# Designing a minibinder for a bacterial ABM domain-containing protein

A tyrosine projects from a helix of this ABM domain-containing protein, and two helices of an 81-residue minibinder meet around it. All structures here are computed, and changes in binding are predictions rather than measurements.

Target: MPHILEMPCFKIKDGVSEADFLRAHEKFNREFMSKQKGYVSHSLIRNGAKWFDVAVWDSVASKQKAYIDIYKYDGIEEYMSFIDQEGTDDDIPLYTVVTTY

Starting binder: MSEDEKKERRRMKFLLLKWLFRQFNRSLEEGNMSEEERKIFEEIQKAFDRYEEKEEAGDGEELEEFMEKIFELLEKLVELR

Structure prediction before any mutation:
Amino acid sequence: MPHILEMPCFKIKDGVSEADFLRAHEKFNREFMSKQKGYVSHSLIRNGAKWFDVAVWDSVASKQKAYIDIYKYDGIEEYMSFIDQEGTDDDIPLYTVVTTY
Amino acid sequence: MSEDEKKERRRMKFLLLKWLFRQFNRSLEEGNMSEEERKIFEEIQKAFDRYEEKEEAGDGEELEEFMEKIFELLEKLVELR
């Protein structure tokens, strides 16, 4: 089964410290994302004020399960508090990872 | 926790549920949706609509009950796939 990649685009809220956001993102990855069954990798990238949360999963099913479990993660409200909720994309494409070197 | 903080927390959780549902909606469009899946999808849509209608005047407990229902329906969709 090929791995899948997603990269939702978002902005952080006005007035938020980038250093504080980066610490929250690291905590989110350490406490939740990296522990999910089927987790492959997680990278945070940016272009100016746009941030992209790049996640690779071993299957669509693993990603869907993680998304249900994220709702029950105790730290999710803290993490979301840094993110501008009104700026999320309506459509987040899934990509097939053809190869990684 | 203040009432303003409680409202903000509910709003963030509601937005998370909407985002989660949007991700499942895309996945369902990639394959044929069973009749059972279609019914659950429609129930989720109705629950979101009802939540938004009541949000300004709604009892916080009532709004939490709607979110619990939406989450349970999302879990059911995951289990069917």

That tyrosine is target Tyr71. Binder helix 1 runs past it and alongside an acidic target loop containing Asp90, while helix 3 rests on target Ile68. Every mutation is in the binder, and each trial is compared with the working design, the best so far.

## The acidic loop and the helical face

Trial 1. What happens to binding with Arg22 to Lys and Arg81 to Gln?

Result: It likely goes up, and both mutations enter the working design. Lys22 keeps arginine's salt bridge to target Asp90, while Gln81 adds a hydrogen bond to target Gln64 where there was no steady contact. Either could be responsible.

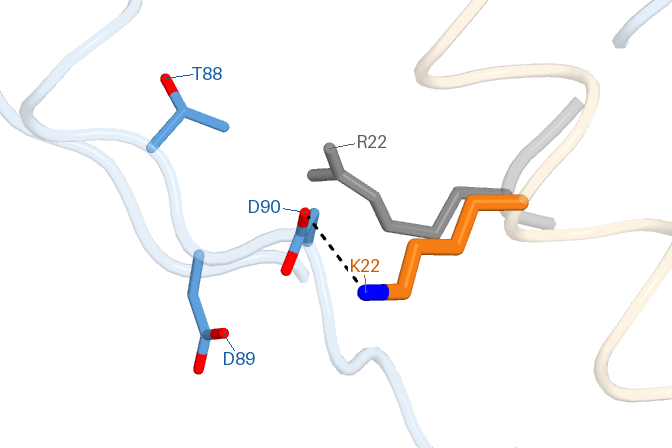
Arg22 to Lys beside target Thr88, Asp89 and Asp90, with the old side chain gray, the new one orange and target residues blue. Here and below, any dashes link polar atoms that lie close in one sampled model; the text counts only contacts that most of the models share.

Trial 2. If we swap in Leu20 to Glu and Glu75 to Asn, does the binder hold on differently?

Result: Not really; predicted binding is about the same, and neither is kept. Position 20 trades packing on target Ile70 and Tyr71 for Ile68 and a salt bridge to Lys63. Asn75 adds a hydrogen bond to target Lys65. The polar gains may offset lost packing.

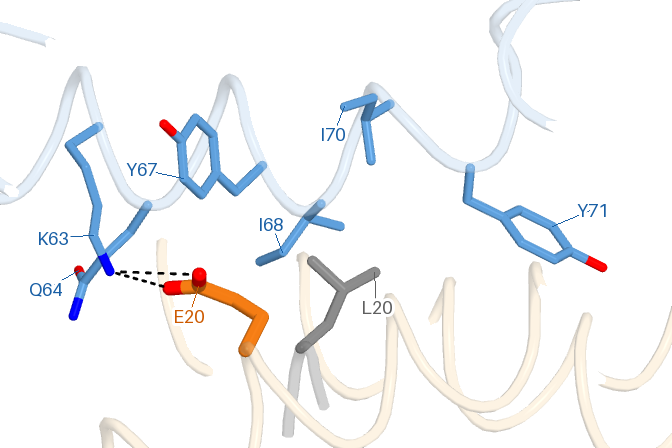
Leu20 to Glu near target Lys63, Tyr67, Ile68, Ile70 and Tyr71.

Trial 3. Is Gly31 to Met a neutral change?

Result: No, it is predicted to be very detrimental. Methionine reaches target Val60, which glycine did not, but binder Leu16, Trp19 and Leu20 all lose packing. The binder's loop may need glycine's flexibility.

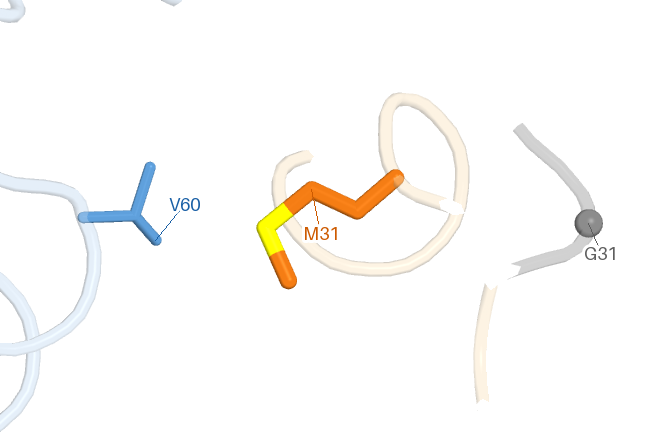
Gly31 to Met near target Val60, with the old binder laid onto the new pose.

Trial 4. Where does Trp19 to Arg stand relative to the working design?

Result: Ahead in predicted binding, so it is carried forward. Tryptophan lay against target Tyr67 and Asp90. Arginine forms a salt bridge with Asp90, hydrogen bonds to Gln85 and packs on Ile92, and binder Lys18 now pairs with Asp90 too. Positive charge appears to suit this acidic loop.

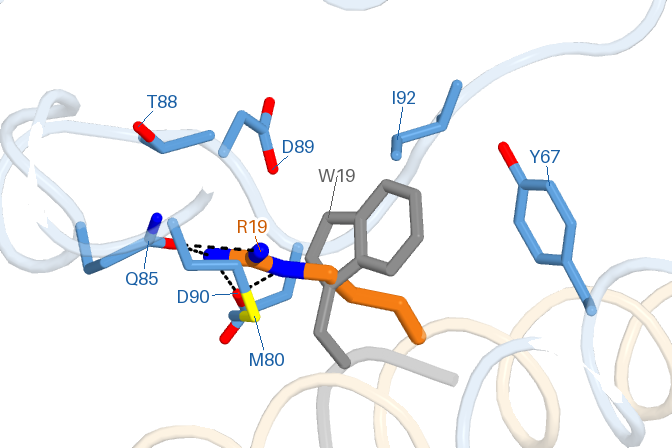
Trp19 to Arg among target Tyr67, Gln85, Asp90 and Ile92.

## Along the binder's first helix

Trial 5. Can I order Leu17 to Met without worrying about losing binding?

Result: No, binding likely drops sharply. Both side chains rest on target Tyr71, but the salt bridge from binder Arg11 to target Glu86 disappears. Branched leucine may seat the helix better than flexible methionine, though the contacts hardly explain so large a fall.

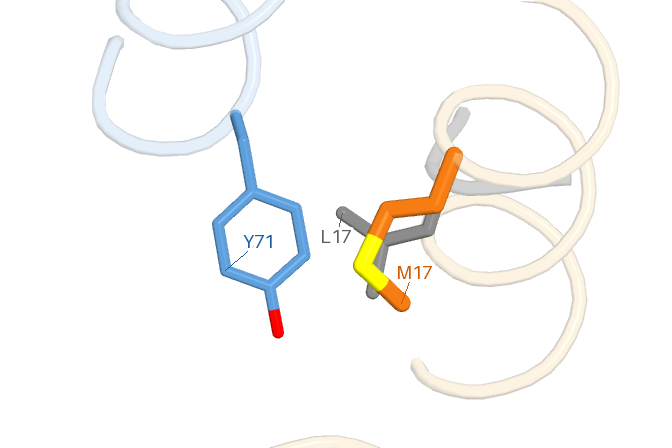
Leu17 to Met against target Tyr71.

Trial 6. Does the Lys22 to Gln variant still hold on as well as before?

Result: No, it is predicted to hold less well. Lysine lies along target Asp90 and Asp91, whereas glutamine only grazes Asp90. A shorter, uncharged side chain probably fits these acids less well.

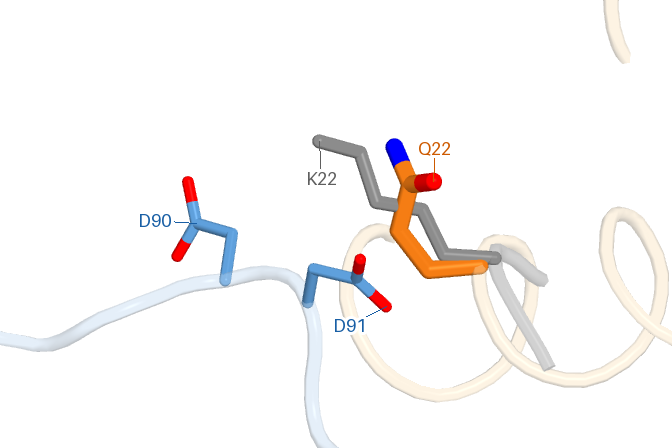
Lys22 to Gln beside target Asp90 and Asp91.

Trial 7. What happens to binding with Leu15 to Lys and Glu75 to Asp?

Result: It likely goes far down. Position 15 exchanges packing on target Gln85 for hydrogen bonds to that residue's backbone and to Thr88. Position 75 leaves target Ile68 for a salt bridge with Lys65. Binder Met12 and Leu16 also lose packing, which the new polar links may not repay.

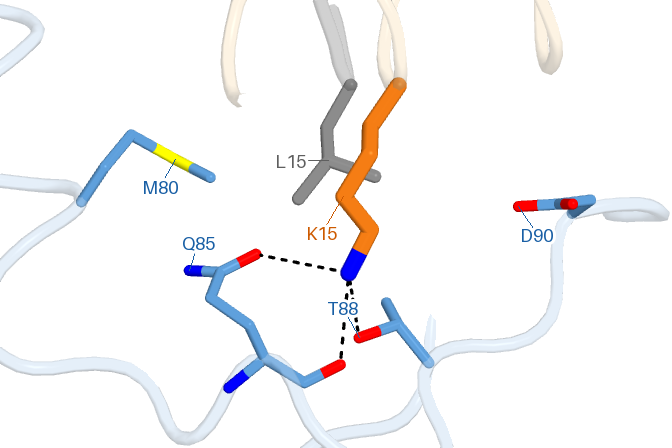
Leu15 to Lys near target Met80, Gln85, Thr88 and Asp90.

Trial 8. If we swap in Glu8 to Gln and Leu74 to Tyr, does the hold change?

Result: Yes, the modelled hold is much weaker. Position 8 stays marginal, while Tyr74 presses on target Ile68, which leucine only brushed. Binder Arg11, Leu15 and Lys18 lose contacts, so the bulkier ring may disturb the fit, although neither mutation is tested alone.

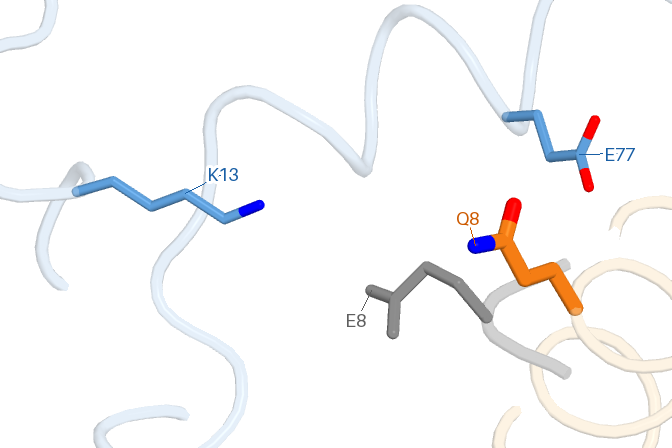
Glu8 to Gln near target Lys13 and Glu77.

Trial 9. Is Arg19 to Met with Val78 to Gln neutral for binding?

Result: No, the pair is predicted to be strongly detrimental. Gln78 keeps valine's target partners, but Met19 gives up arginine's links to target Gln85, Asp90 and Ile92 and merely skims Met80. Given trial 4, losing arginine is the likelier cause.

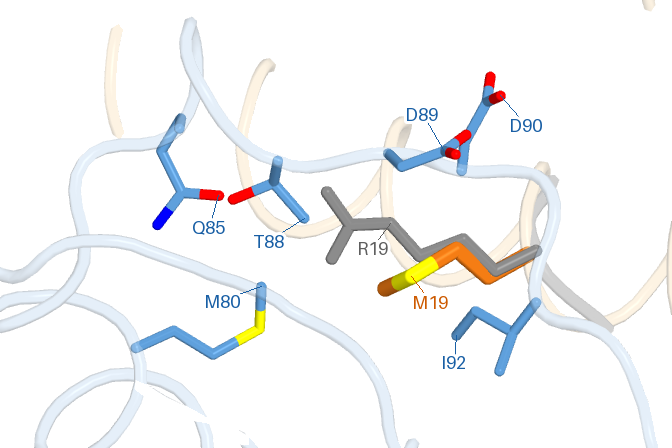
Arg19 to Met near target Met80, Gln85, Asp90 and Ile92.

## Around target Glu77 and Tyr71

Trial 10. Where does Arg9 to Tyr stand against the working design?

Result: Level in predicted binding, so Arg9 stays. Tyrosine loses the salt bridge to target Glu77 but still packs there and also reaches Met80. The ring's broader contact may make up for the charge.

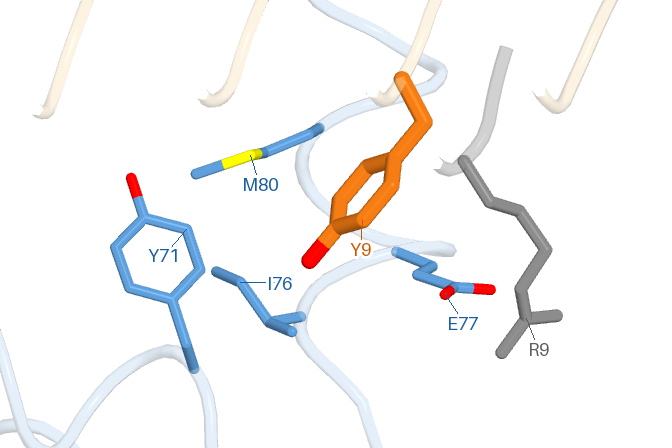
Arg9 to Tyr beside target Glu77 and Met80.

Trial 11. Can I order Arg9 to Val without losing binding?

Result: No, binding likely drops. Valine also touches target Glu77, but has neither arginine's salt bridge nor tyrosine's reach to Met80. This position seems to need one or the other.

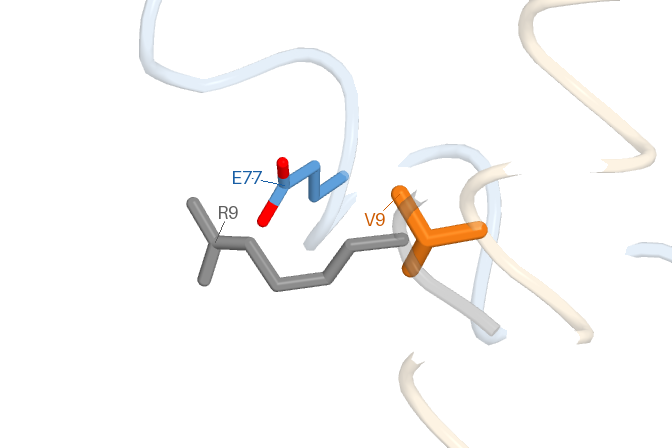
Arg9 to Val beside target Glu77.

Trial 12. With Leu20 to Ile and Phe71 to Leu, does the binder hold on as well?

Result: No, its predicted hold is weaker. Ile20 keeps target Tyr67 but loses Gln64 and Ile68. Binder Leu71 keeps target Tyr71 but loses Ile68 and Lys72. Both cover less of the target helix, so either could contribute.

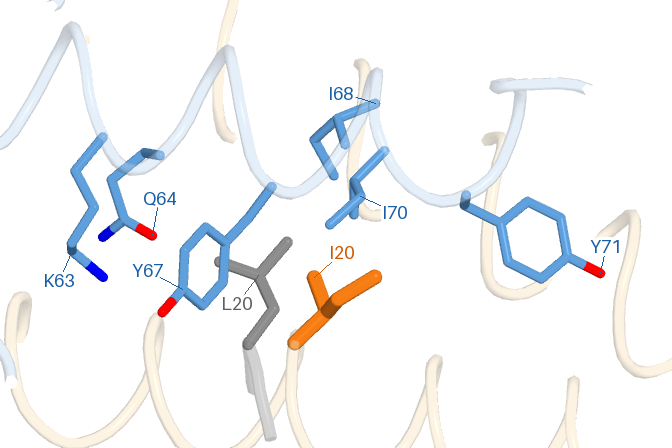
Leu20 to Ile near target Gln64, Tyr67 and Ile68.

Trial 13. What happens to binding with Arg9 to Ala and Glu65 to Lys?

Result: It likely goes down. Alanine touches target Glu77 without a salt bridge, and binder position 65 has no steady contact either way. This resembles the valine result, though an indirect effect of Lys65 remains possible.

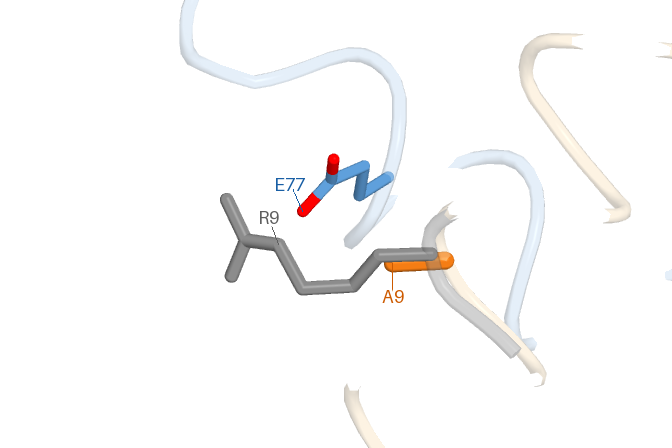
Arg9 to Ala beside target Glu77.

Trial 14. If we swap in Leu15 to Val and Phe71 to Asn, does the hold differ?

Result: Yes, the binder is predicted to lose much of its hold. Valine only brushes target Gln85, where leucine packed. Binder Asn71 retains target Tyr71 but not Ile68 or Lys72. Shrinking both nonpolar side chains probably loosens the fit.

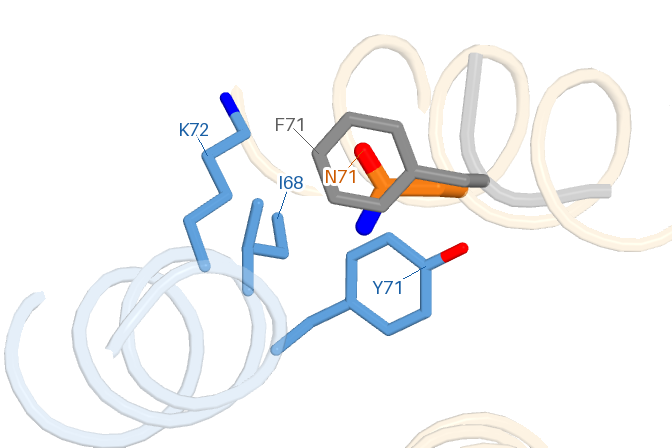
Phe71 to Asn near target Ile68, Tyr71 and Lys72.

Trial 15. Is Phe71 to Leu with Glu75 to Met a neutral change?

Result: No, it is predicted to be detrimental. Met75 keeps target Ile68 and adds Lys65, but binder Leu71 falls short of target Lys72. Every replacement of Phe71 loses that contact and fares worse, suggesting the ring matters, though each comes with another mutation.

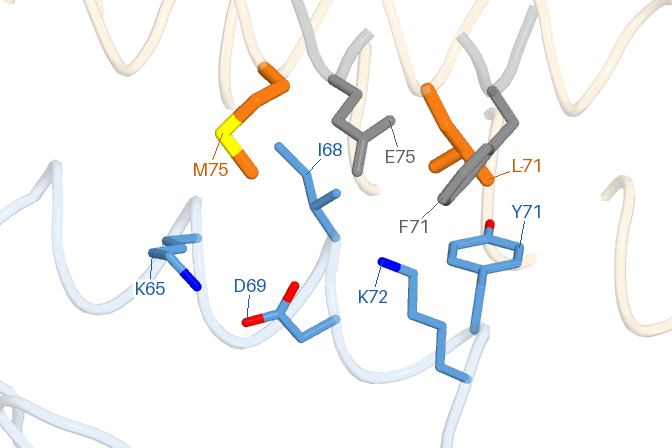
Phe71 to Leu and Glu75 to Met facing target Lys65, Ile68, Tyr71 and Lys72.

## The margins of the interface

Trial 16. Where does Ser27 to Asp with Glu79 to Gln stand?

Result: Ahead in predicted binding, and both join the working design. Neither position touches the target steadily, before or after. Binder Gln23 gains a hydrogen bond to target Glu6, but that bond also appears in variants that fare worse, so the contacts leave the gain unexplained.

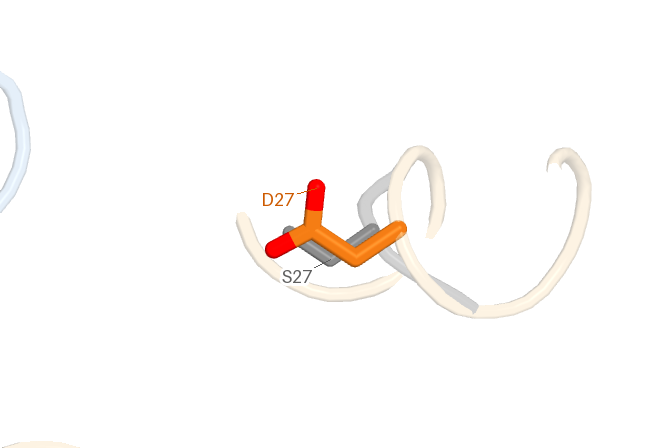
Ser27 to Asp, with no target residue close enough to be drawn.

Trial 17. Can I order Phe21 to Tyr and Met67 to Ala without losing binding?

Result: No, binding likely drops. Position 21 stays off the target, and position 67 only grazes target Tyr71 in either form. Binder Leu15 and Arg19 lose their contacts with target Gln85, perhaps because packing between the binder's helices changes.

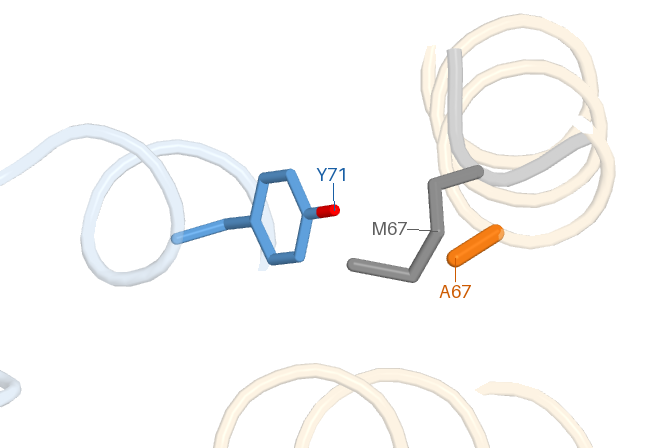
Met67 to Ala near target Tyr71.

Trial 18. With Met12 to Ile and Gly31 to Met, does the binder hold on as before?

Result: No, it is predicted to hold far less well. Ile12 keeps target Met80 and Ser81 but loses Glu77, while Met31 lands on target Gln64 and the binder shifts. Gly31 to Met is very costly alone in trial 3, so isoleucine need not be to blame.

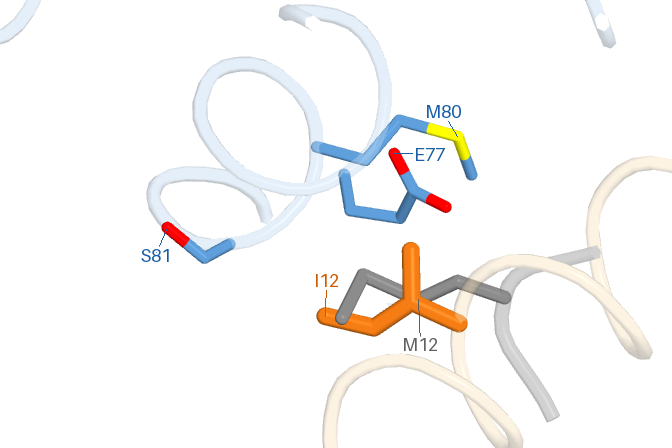
Met12 to Ile near target Glu77, Met80 and Ser81.

## What the target wants from a binder

The best design comes from trial 16 and carries Trp19 to Arg, Arg22 to Lys, Ser27 to Asp, Glu79 to Gln and Arg81 to Gln. Its predicted binding is far better than at the start, with a confidently modelled interface.

Final binder: MSEDEKKERRRMKFLLLKRLFKQFNRDLEEGNMSEEERKIFEEIQKAFDRYEEKEEAGDGEELEEFMEKIFELLEKLVQLQ

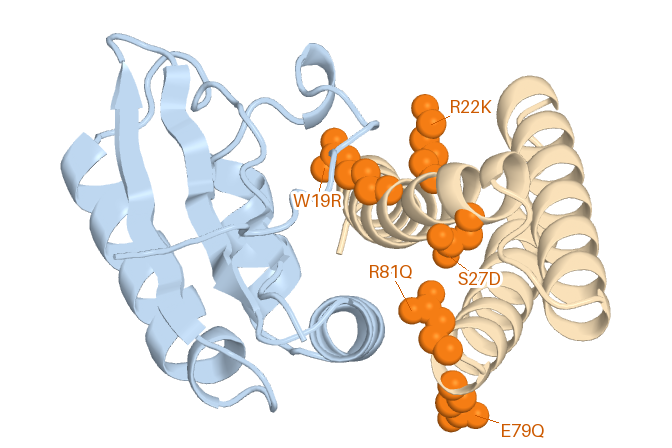
The final complex, with the target pale blue, the binder pale orange and side chains that differ from the start as orange spheres.

The predictions favor long, positive side chains facing target Asp90, especially binder Arg19 and Lys22, with Lys18 alongside. At binder position 9 they favor a large residue, arginine or tyrosine, against target Glu77.

They also favor keeping the nonpolar packing: binder Leu17 and Phe71 on target Tyr71, Leu15 on target Gln85, and Met12 and Leu16 on target Met80. Of these, only Leu17 is tested alone. Binder Leu20 and Val78 cover target Ile68, although glutamate at 20 is tolerated alongside Asn75.

The predictions argue against methionine at binder position 17 or 31, small residues at 9, removing the charge at 19 or 22 and, less certainly, shrinking Phe71. An added contact is no assurance of better predicted binding when the rest of the interface loosens.